The binder covers a stretch of strand, the loops around it and a neighboring helix on a putative oxidoreductase from Actinomycetota. All structures and binding changes here come from computation, and none has been checked by measurement.

Target sequence: MMRRVWTDDHIDADYPVHGARFRSMRALPQPVGHLPIWIGGHAGVAIDRAIRVGDGWHGAFLTPDETRTRVATLRSARPESDFTISMRTRWDPLVDDRDEIVAELEQYLDIGVDHFVAEPSQRTLDGYLQSVEALAELFRCAGVEMAT

Starting binder: MDLKDLEITVLFDEDDPDYSTALVRDPDGNVSNVPLKNAKLEEKDDGVQLSFEFEDPDGKVIRVHVFKPLS

Predicted structure:
Amino acid sequence: MMRRVWTDDHIDADYPVHGARFRSMRALPQPVGHLPIWIGGHAGVAIDRAIRVGDGWHGAFLTPDETRTRVATLRSARPESDFTISMRTRWDPLVDDRDEIVAELEQYLDIGVDHFVAEPSQRTLDGYLQSVEALAELFRCAGVEMAT
Amino acid sequence: MDLKDLEITVLFDEDDPDYSTALVRDPDGNVSNVPLKNAKLEEKDDGVQLSFEFEDPDGKVIRVHVFKPLS
């Protein structure tokens, strides 16, 4: 099984082909000719760098209010739709209030966040997968389409 | 699966580069959030140089270098 080669810090140590692939791509350039680089960080220096050289900005665990001011700055300088505003959240519908997750999502969308990376607090792969699946179902039921 | 079949987005954390990650989507649509070690982003006159290290299952460290021209 190769699906987990790239599973976040869970581990899947079964990638013998994986090791060979990395070696043959070690000096490599981007696999597909375009590699988006999103700059993370909340201080002004990070925002400035995202504007200068980023394909996007990635905020982490900011409230909607904290996100709004940063997005206003970013969009003033980078108004093009191919600059991505992404937000990492701690949404975990297995333990958090689901109506509150949807309400927070709607605030981010109104602010202009384009993409989300949910980081549920599950400590097992099964729990993580269950949480991600529940989140996808929650957003489907709420009529909200997530970017892929 | 070849690495060329993956969609990769790098999230370089300017506040703490050790917190940098890559989002990797495989052809089945599974997305993984992969930590990057010793990530560095250097601005050049004609682009940006990104480098980071990855530890394979055998414990060997592989360093990756990517140059992205400015658009």
């Amino acid at each position: 099984m190769m699906r987990r080669v790239w599973t976040d810090d869970h581990i899947d140590a079964d990638y013998p082909v994986h090791g060979a692939r990395f070696r043959s791509m070690r000096a490599l350039p981007q696999p597909v000719g375009h590699l988006p680089i999103w700059i993370g960080g909340h201080a002004g220096v990070a925002i400035d760098r995202a504007i200068r050289v980023g394909d996007g900005w990635h905020g982490a665990f900011l409230t909607p209010d904290e996100t709004r001011t940063r997005v206003a700055t970013l969009r003033s300088a980078r108004p093009e739709s191919d600059f991505t505003i992404s937000m990492r959240t701690r949404w975990d519908p297995l333990v958090d209030d689901r109506d509150e997750i949807v309400a927070e999502l709607e605030q981010y969308l109104d602010i202009g966040v384009d993409h989300f990376v949910a980081e549920p607090s599950q400590r097992t792969l099964d729990g993580y997968l269950q949480s991600v699946e529940a989140l996808a179902e929650l957003f489907r039921c709420a009529g909200v389409e997530m970017a892929t | 699966m070849d690495l060329k079949d993956l969609e990769i987005t790098v999230l370089f954390d300017e506040d703490d580069p050790d917190y940098s990650t890559a989002l990797v989507r495989d052809p089945d649509g599974n997305v993984s959030n992969v930590p990057l070690k010793n990530a560095k982003l250097e601005e050049k006159d004609d682009g940006v140089q990104l480098s980071f290290e990855f530890e394979d299952p055998d414990g060997k460290v592989i360093r990756v270098h990517v140059f992205k021209p400015l658009s």

The binder's first strand pairs with the target's backbone from P36 to G40. Each candidate makes one or two swaps in the baseline, the best design so far.

## L50K

Binder L50, in the fifth strand, rests against target I37. The predicted verdict on L50K is a severely impaired binder. No reliable bound arrangement emerges, probably because lysine brings a charge into a hydrophobic contact.

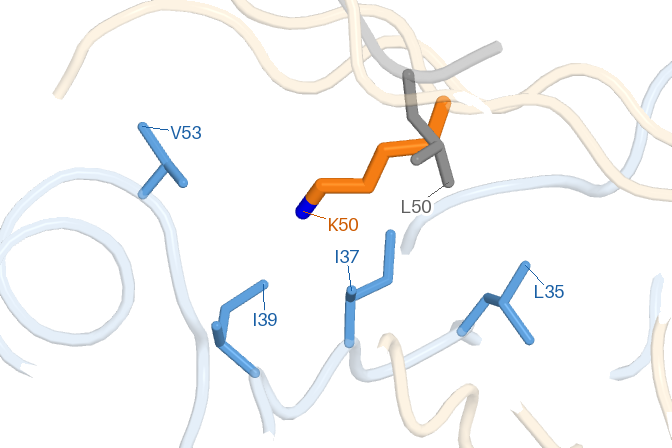
L50K near target L35, I37, I39 and V53, with the old side chain gray, the new one orange and target residues blue. Each close-up shows one of several predicted models, with close polar atoms joined by dashes; the description keeps to bonds found in a majority of the models.

## E43F

Binder E43, in the fourth strand, forms salt bridges with R49 and R52 on the target helix and touches V53. E43F is predicted to be highly detrimental to binding. The ring lies against R49, but the salt bridges vanish and binder L41 loses its hold on that arginine. Packing apparently cannot replace charge pairing here.

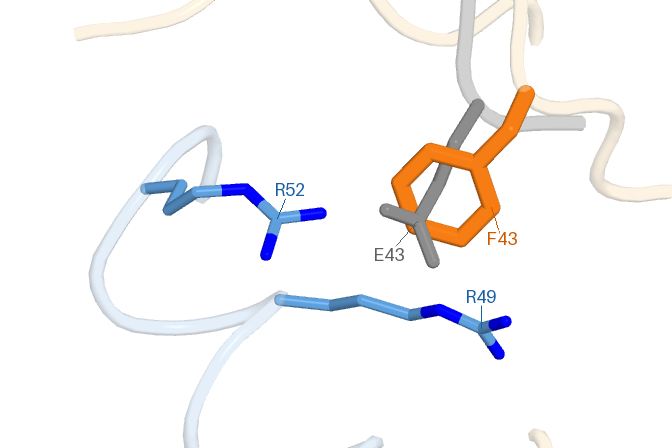
E43F with target R49 and R52, the old binder overlaid on the new pose.

## P35L and L41V

Binder P35, in the third strand, has no lasting target contact, while L41, in the fourth, touches I37 and R49 and makes a backbone hydrogen bond to R49. Predicted affinity after these swaps is about maintained. Position 35 stays free, and valine gives up I37 but keeps its R49 contacts, which may be the more important ones.

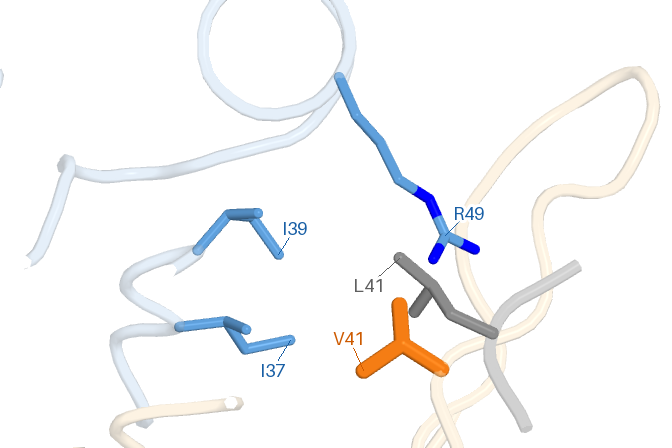
L41V with target I37, I39 and R49.

## E43L

Leucine now replaces binder E43, the partner of target R49, R52 and V53. The swap renders the modelled binder far less sticky. Leucine keeps V53 but cannot form salt bridges, and binder L41 again lets go of R49. As with phenylalanine, the missing charge is the likely cause.

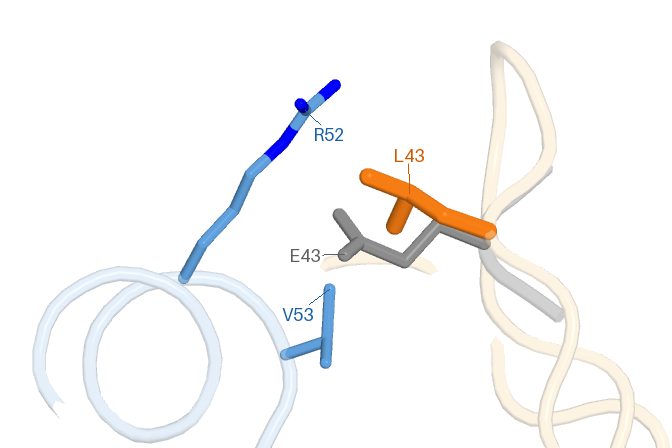
E43L with target R52 and V53, the old binder overlaid on the new pose.

## D15Y

Binder D15, in a loop, touches target G41 and hydrogen-bonds to the backbone of H42. With D15Y, the binder is expected to bind about as strongly. Tyrosine only grazes G40, while binder D56 and P57 reach target F22 and binder L23 reaches W38. These gains may offset the loss, or the aspartate may contribute little.

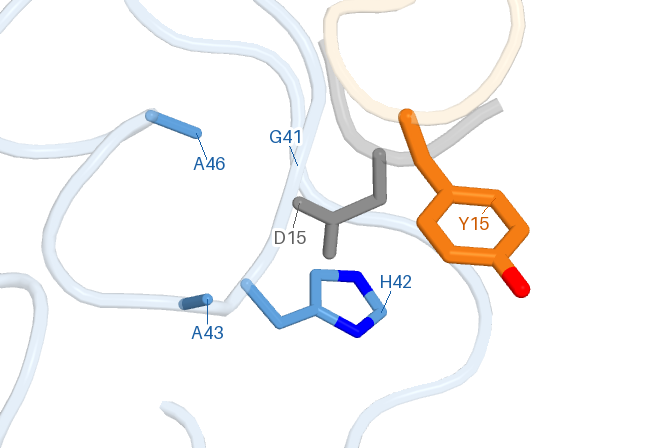
D15Y with target G41, H42, A43 and A46.

## N33E

Binder N33, in the third strand, only brushes target W6, D8, R88 and E119. The binder bearing N33E is predicted to stick better than the baseline. Glutamate forms a salt bridge with R88, its extra length and charge plausibly turning a loose approach into a useful pairing. This candidate becomes the baseline.

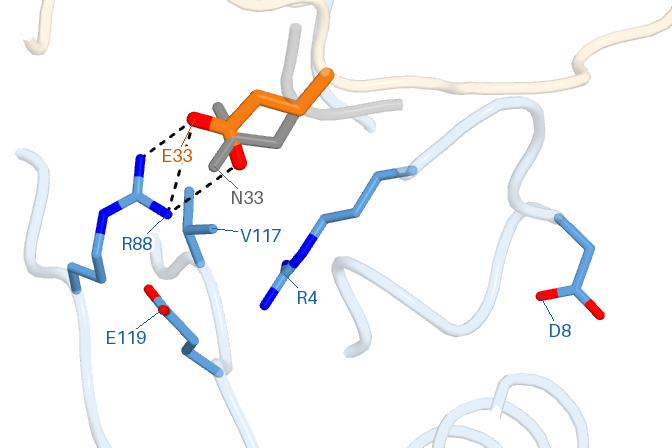
N33E with target R4, D8, R88, V117 and E119.

## E43Y

Tyrosine takes the place of binder E43, which still pairs with target R49 and R52 and touches V53. The computed verdict is a greatly impaired binder. It docks differently, with tyrosine touching only V53. A hydroxyl seems no substitute for a carboxylate beside these arginines.

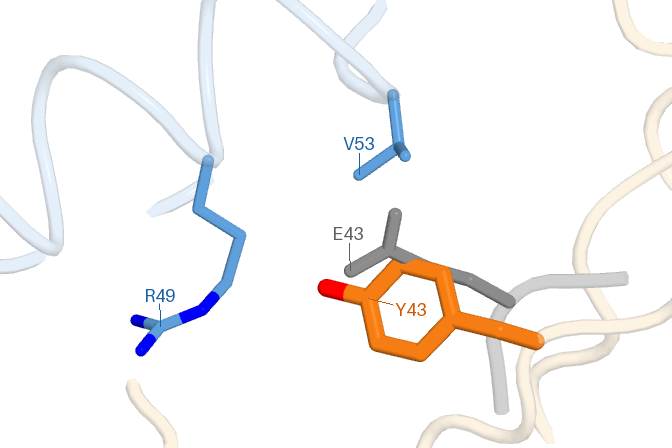
E43Y with target R49 and V53, the old binder overlaid on the new pose.

## E55T

Binder E55, in the fifth strand, makes no persistent contact with the target. E55T is predicted to be roughly neutral for binding. Threonine makes none either, which likely explains the tolerance, although binder F67 picks up target P29.

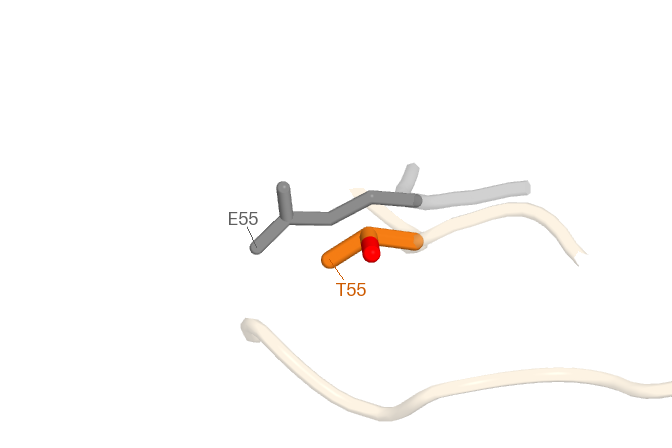
E55T, the old binder overlaid on the new pose, with no target residue close enough to draw.

## L6E and E55R

Binder L6, in a loop, skims target A20 and R21, and E55 has no regular partner. Modelled affinity following L6E and E55R stays near the baseline. Glutamate keeps no contact, and arginine just reaches target Y15. Both positions seem too peripheral for charge to matter much.

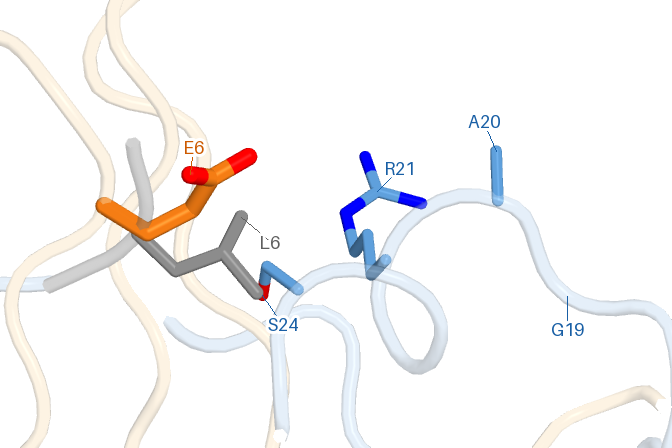
L6E with target G19, A20, R21 and S24.

## E43L and V64I

This candidate replaces binder E43, the partner of target R49, R52 and V53, along with V64, which grazes target M25 from the sixth strand. Together the swaps leave the binder much less sticky in the prediction. L43 holds no target contact, and I64 merely brushes Q30. Since E43L alone did similar damage, the lost salt bridges are the likely cause.

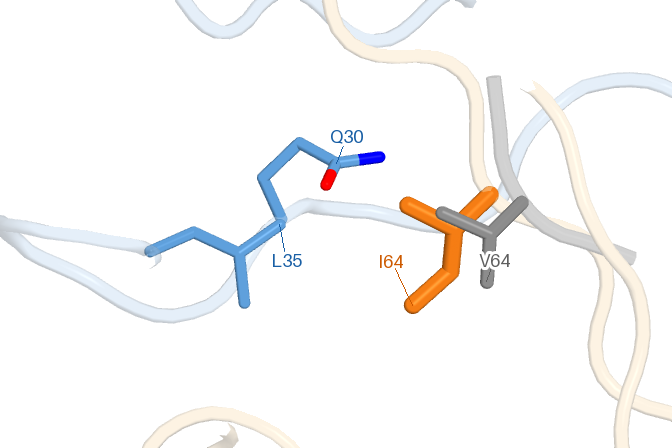
V64I with target Q30 and L35, the old binder overlaid on the new pose.

## D26E and P57D

Neither binder D26, in the second strand, nor P57, in a loop, holds on to the target. With D26E and P57D, binding is expected to be about as strong. E26 stays free, and D57 comes within reach of target R21 but forms no salt bridge, so little changes at the interface.

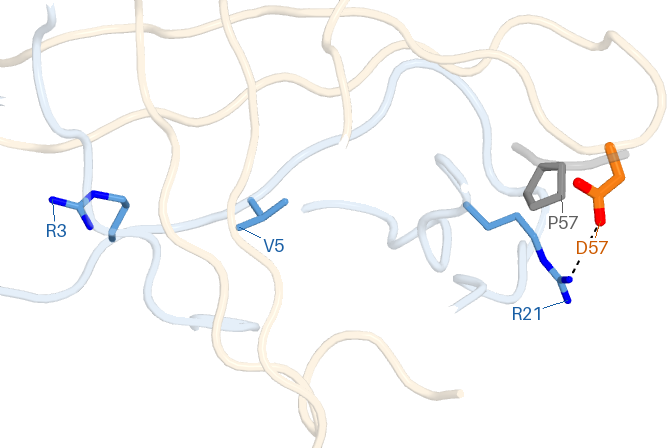
P57D with target R3, V5 and R21.

## D13N

Binder D13, in the first strand, lightly touches target G40. The D13N binder is predicted to stick about as well as the baseline. Asparagine keeps that light touch, suggesting the charge here is dispensable.

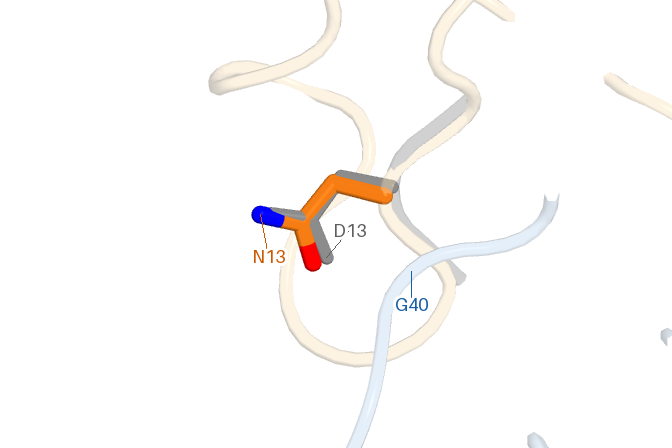
D13N beside target G40.

## F12L and D26M

Binder F12, in the first strand, makes backbone hydrogen bonds with target W38 and G40 and leans on I39, while D26 has no stable contact. The predicted verdict on this pair is an impaired binder. Leucine keeps the same partners and methionine finds none, but binder L3 and F54 lose target M25 and F22, respectively. The smaller side chain at 12 may fit less snugly, though neither swap is tested alone.

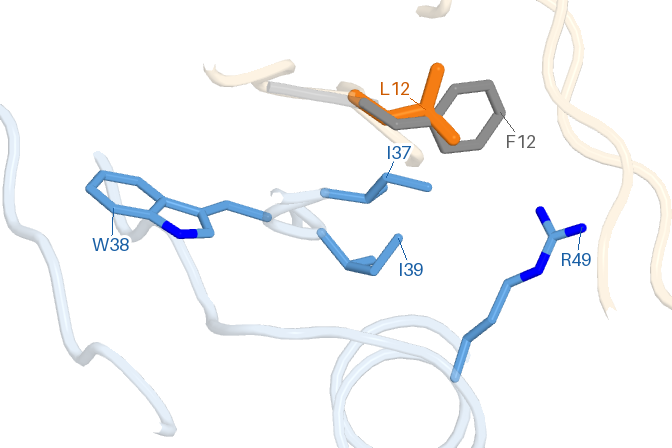
F12L with target I37, W38, I39 and R49.

## L6Y and I8V

Binder L6 skims target A20 and R21, and I8, in the first strand, sits against F22 and L35. L6Y with I8V is predicted to be about neutral. Tyrosine makes no lasting contact, and valine loses F22 but retains L35, which may be enough at this end of the strand.

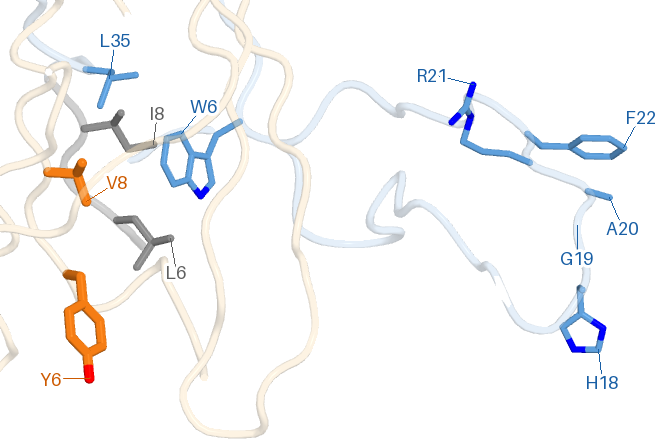
I8V and L6Y with target residues including A20, R21, F22 and L35.

## L23I and F52L

Binder L23, in the second strand, lightly contacts target W38, H115 and V117, while F52, in the fifth, has no regular target partner. Computed affinity decreases with these swaps. Isoleucine drops V117, L52 remains out of contact, and binder E14 no longer lies against target R49. Altered packing within the binder could be responsible, but the contacts do not single out either swap.

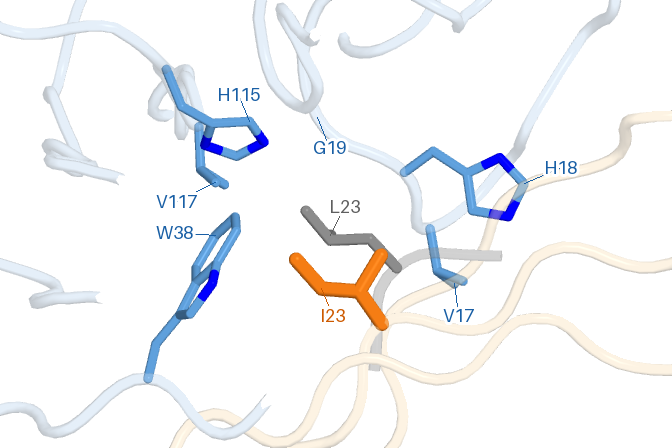
L23I with target residues including W38, H115 and V117.

## T9V

Binder T9, in the first strand, nestles against target P36 and W38. T9V leaves the modelled binder no more or less sticky. Valine has nearly the same shape and keeps both partners, so the hydroxyl appears unnecessary.

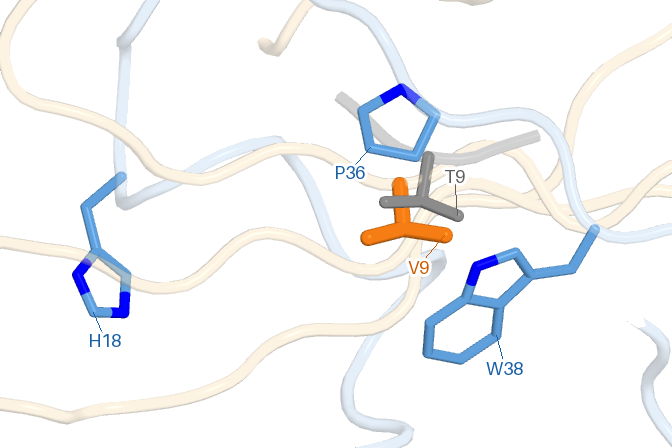
T9V with target H18, P36 and W38.

## V61E and I62Y

In the binder's sixth strand, V61 has no lasting target contact and I62 grazes target S24. With V61E and I62Y, the binder is expected to bind more strongly. Neither new residue holds the target, and binder D15 loses G41 and H42 as the binder resettles. The contacts do not explain the gain, and neither swap can take sole credit. Both enter the baseline.

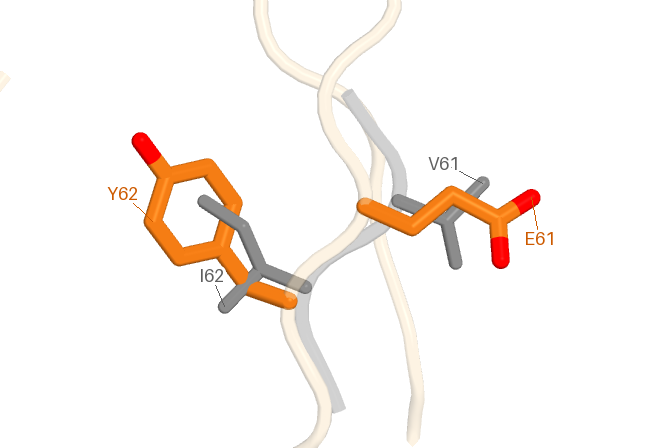
I62Y and V61E, the old binder overlaid on the new pose, with no target residue close enough to draw.

## H65R and V66T

In the same strand, binder H65 brushes target I11 and A13, and V66 rests on L35. The binder bearing H65R and V66T is predicted to stick about as well as the baseline. Arginine keeps no contact and threonine only skims L35, suggesting that this edge tolerates some polarity.

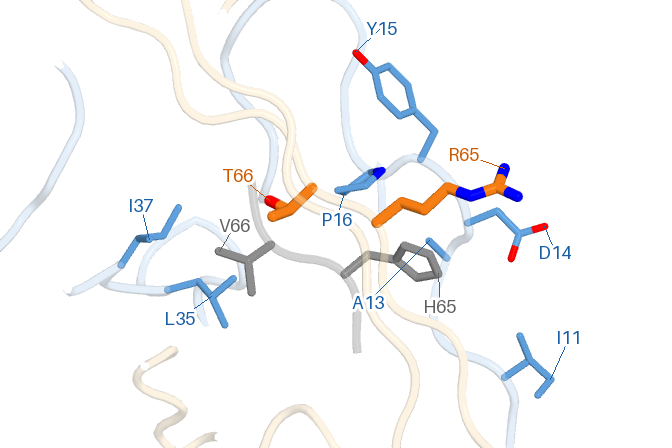
H65R and V66T with target residues including I11, A13, L35 and I37.

## What the target wants

The best design carries N33E, V61E and I62Y, and is predicted to bind far better than the starting binder.

Final binder: MDLKDLEITVLFDEDDPDYSTALVRDPDGNVSEVPLKNAKLEEKDDGVQLSFEFEDPDGKEYRVHVFKPLS

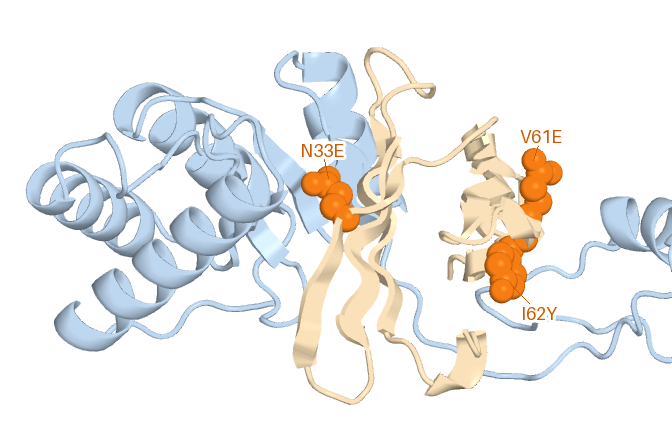
The final complex, with the target pale blue, the binder pale orange and side chains that differ from the start as orange spheres.

The predictions favor a binder strand that pairs through V10 and F12 with the backbone of target P36, W38 and G40. Hydrophobic side chains accompany it: binder I8 and V10 on target L35, L11 on W38 and H58, F12 on I39, and L50 on I37.

They also favor acids facing the target's arginines. Binder E43, paired with R49 and R52, has the strongest support, since every replacement tried sharply weakens predicted binding. E33 adds a beneficial pairing with R88. The bridges from binder E14 to target R49 and binder K68 to target D55 persist but are untested. E61 and Y62 are favored as a pair, for reasons that remain unclear.

The changes to avoid are an uncharged residue at binder position 43, lysine at 50 and, less severely, F12L with D26M or L23I with F52L. Binder positions 6, 9, 13, 15 and 55 accept the swaps tried with little predicted effect.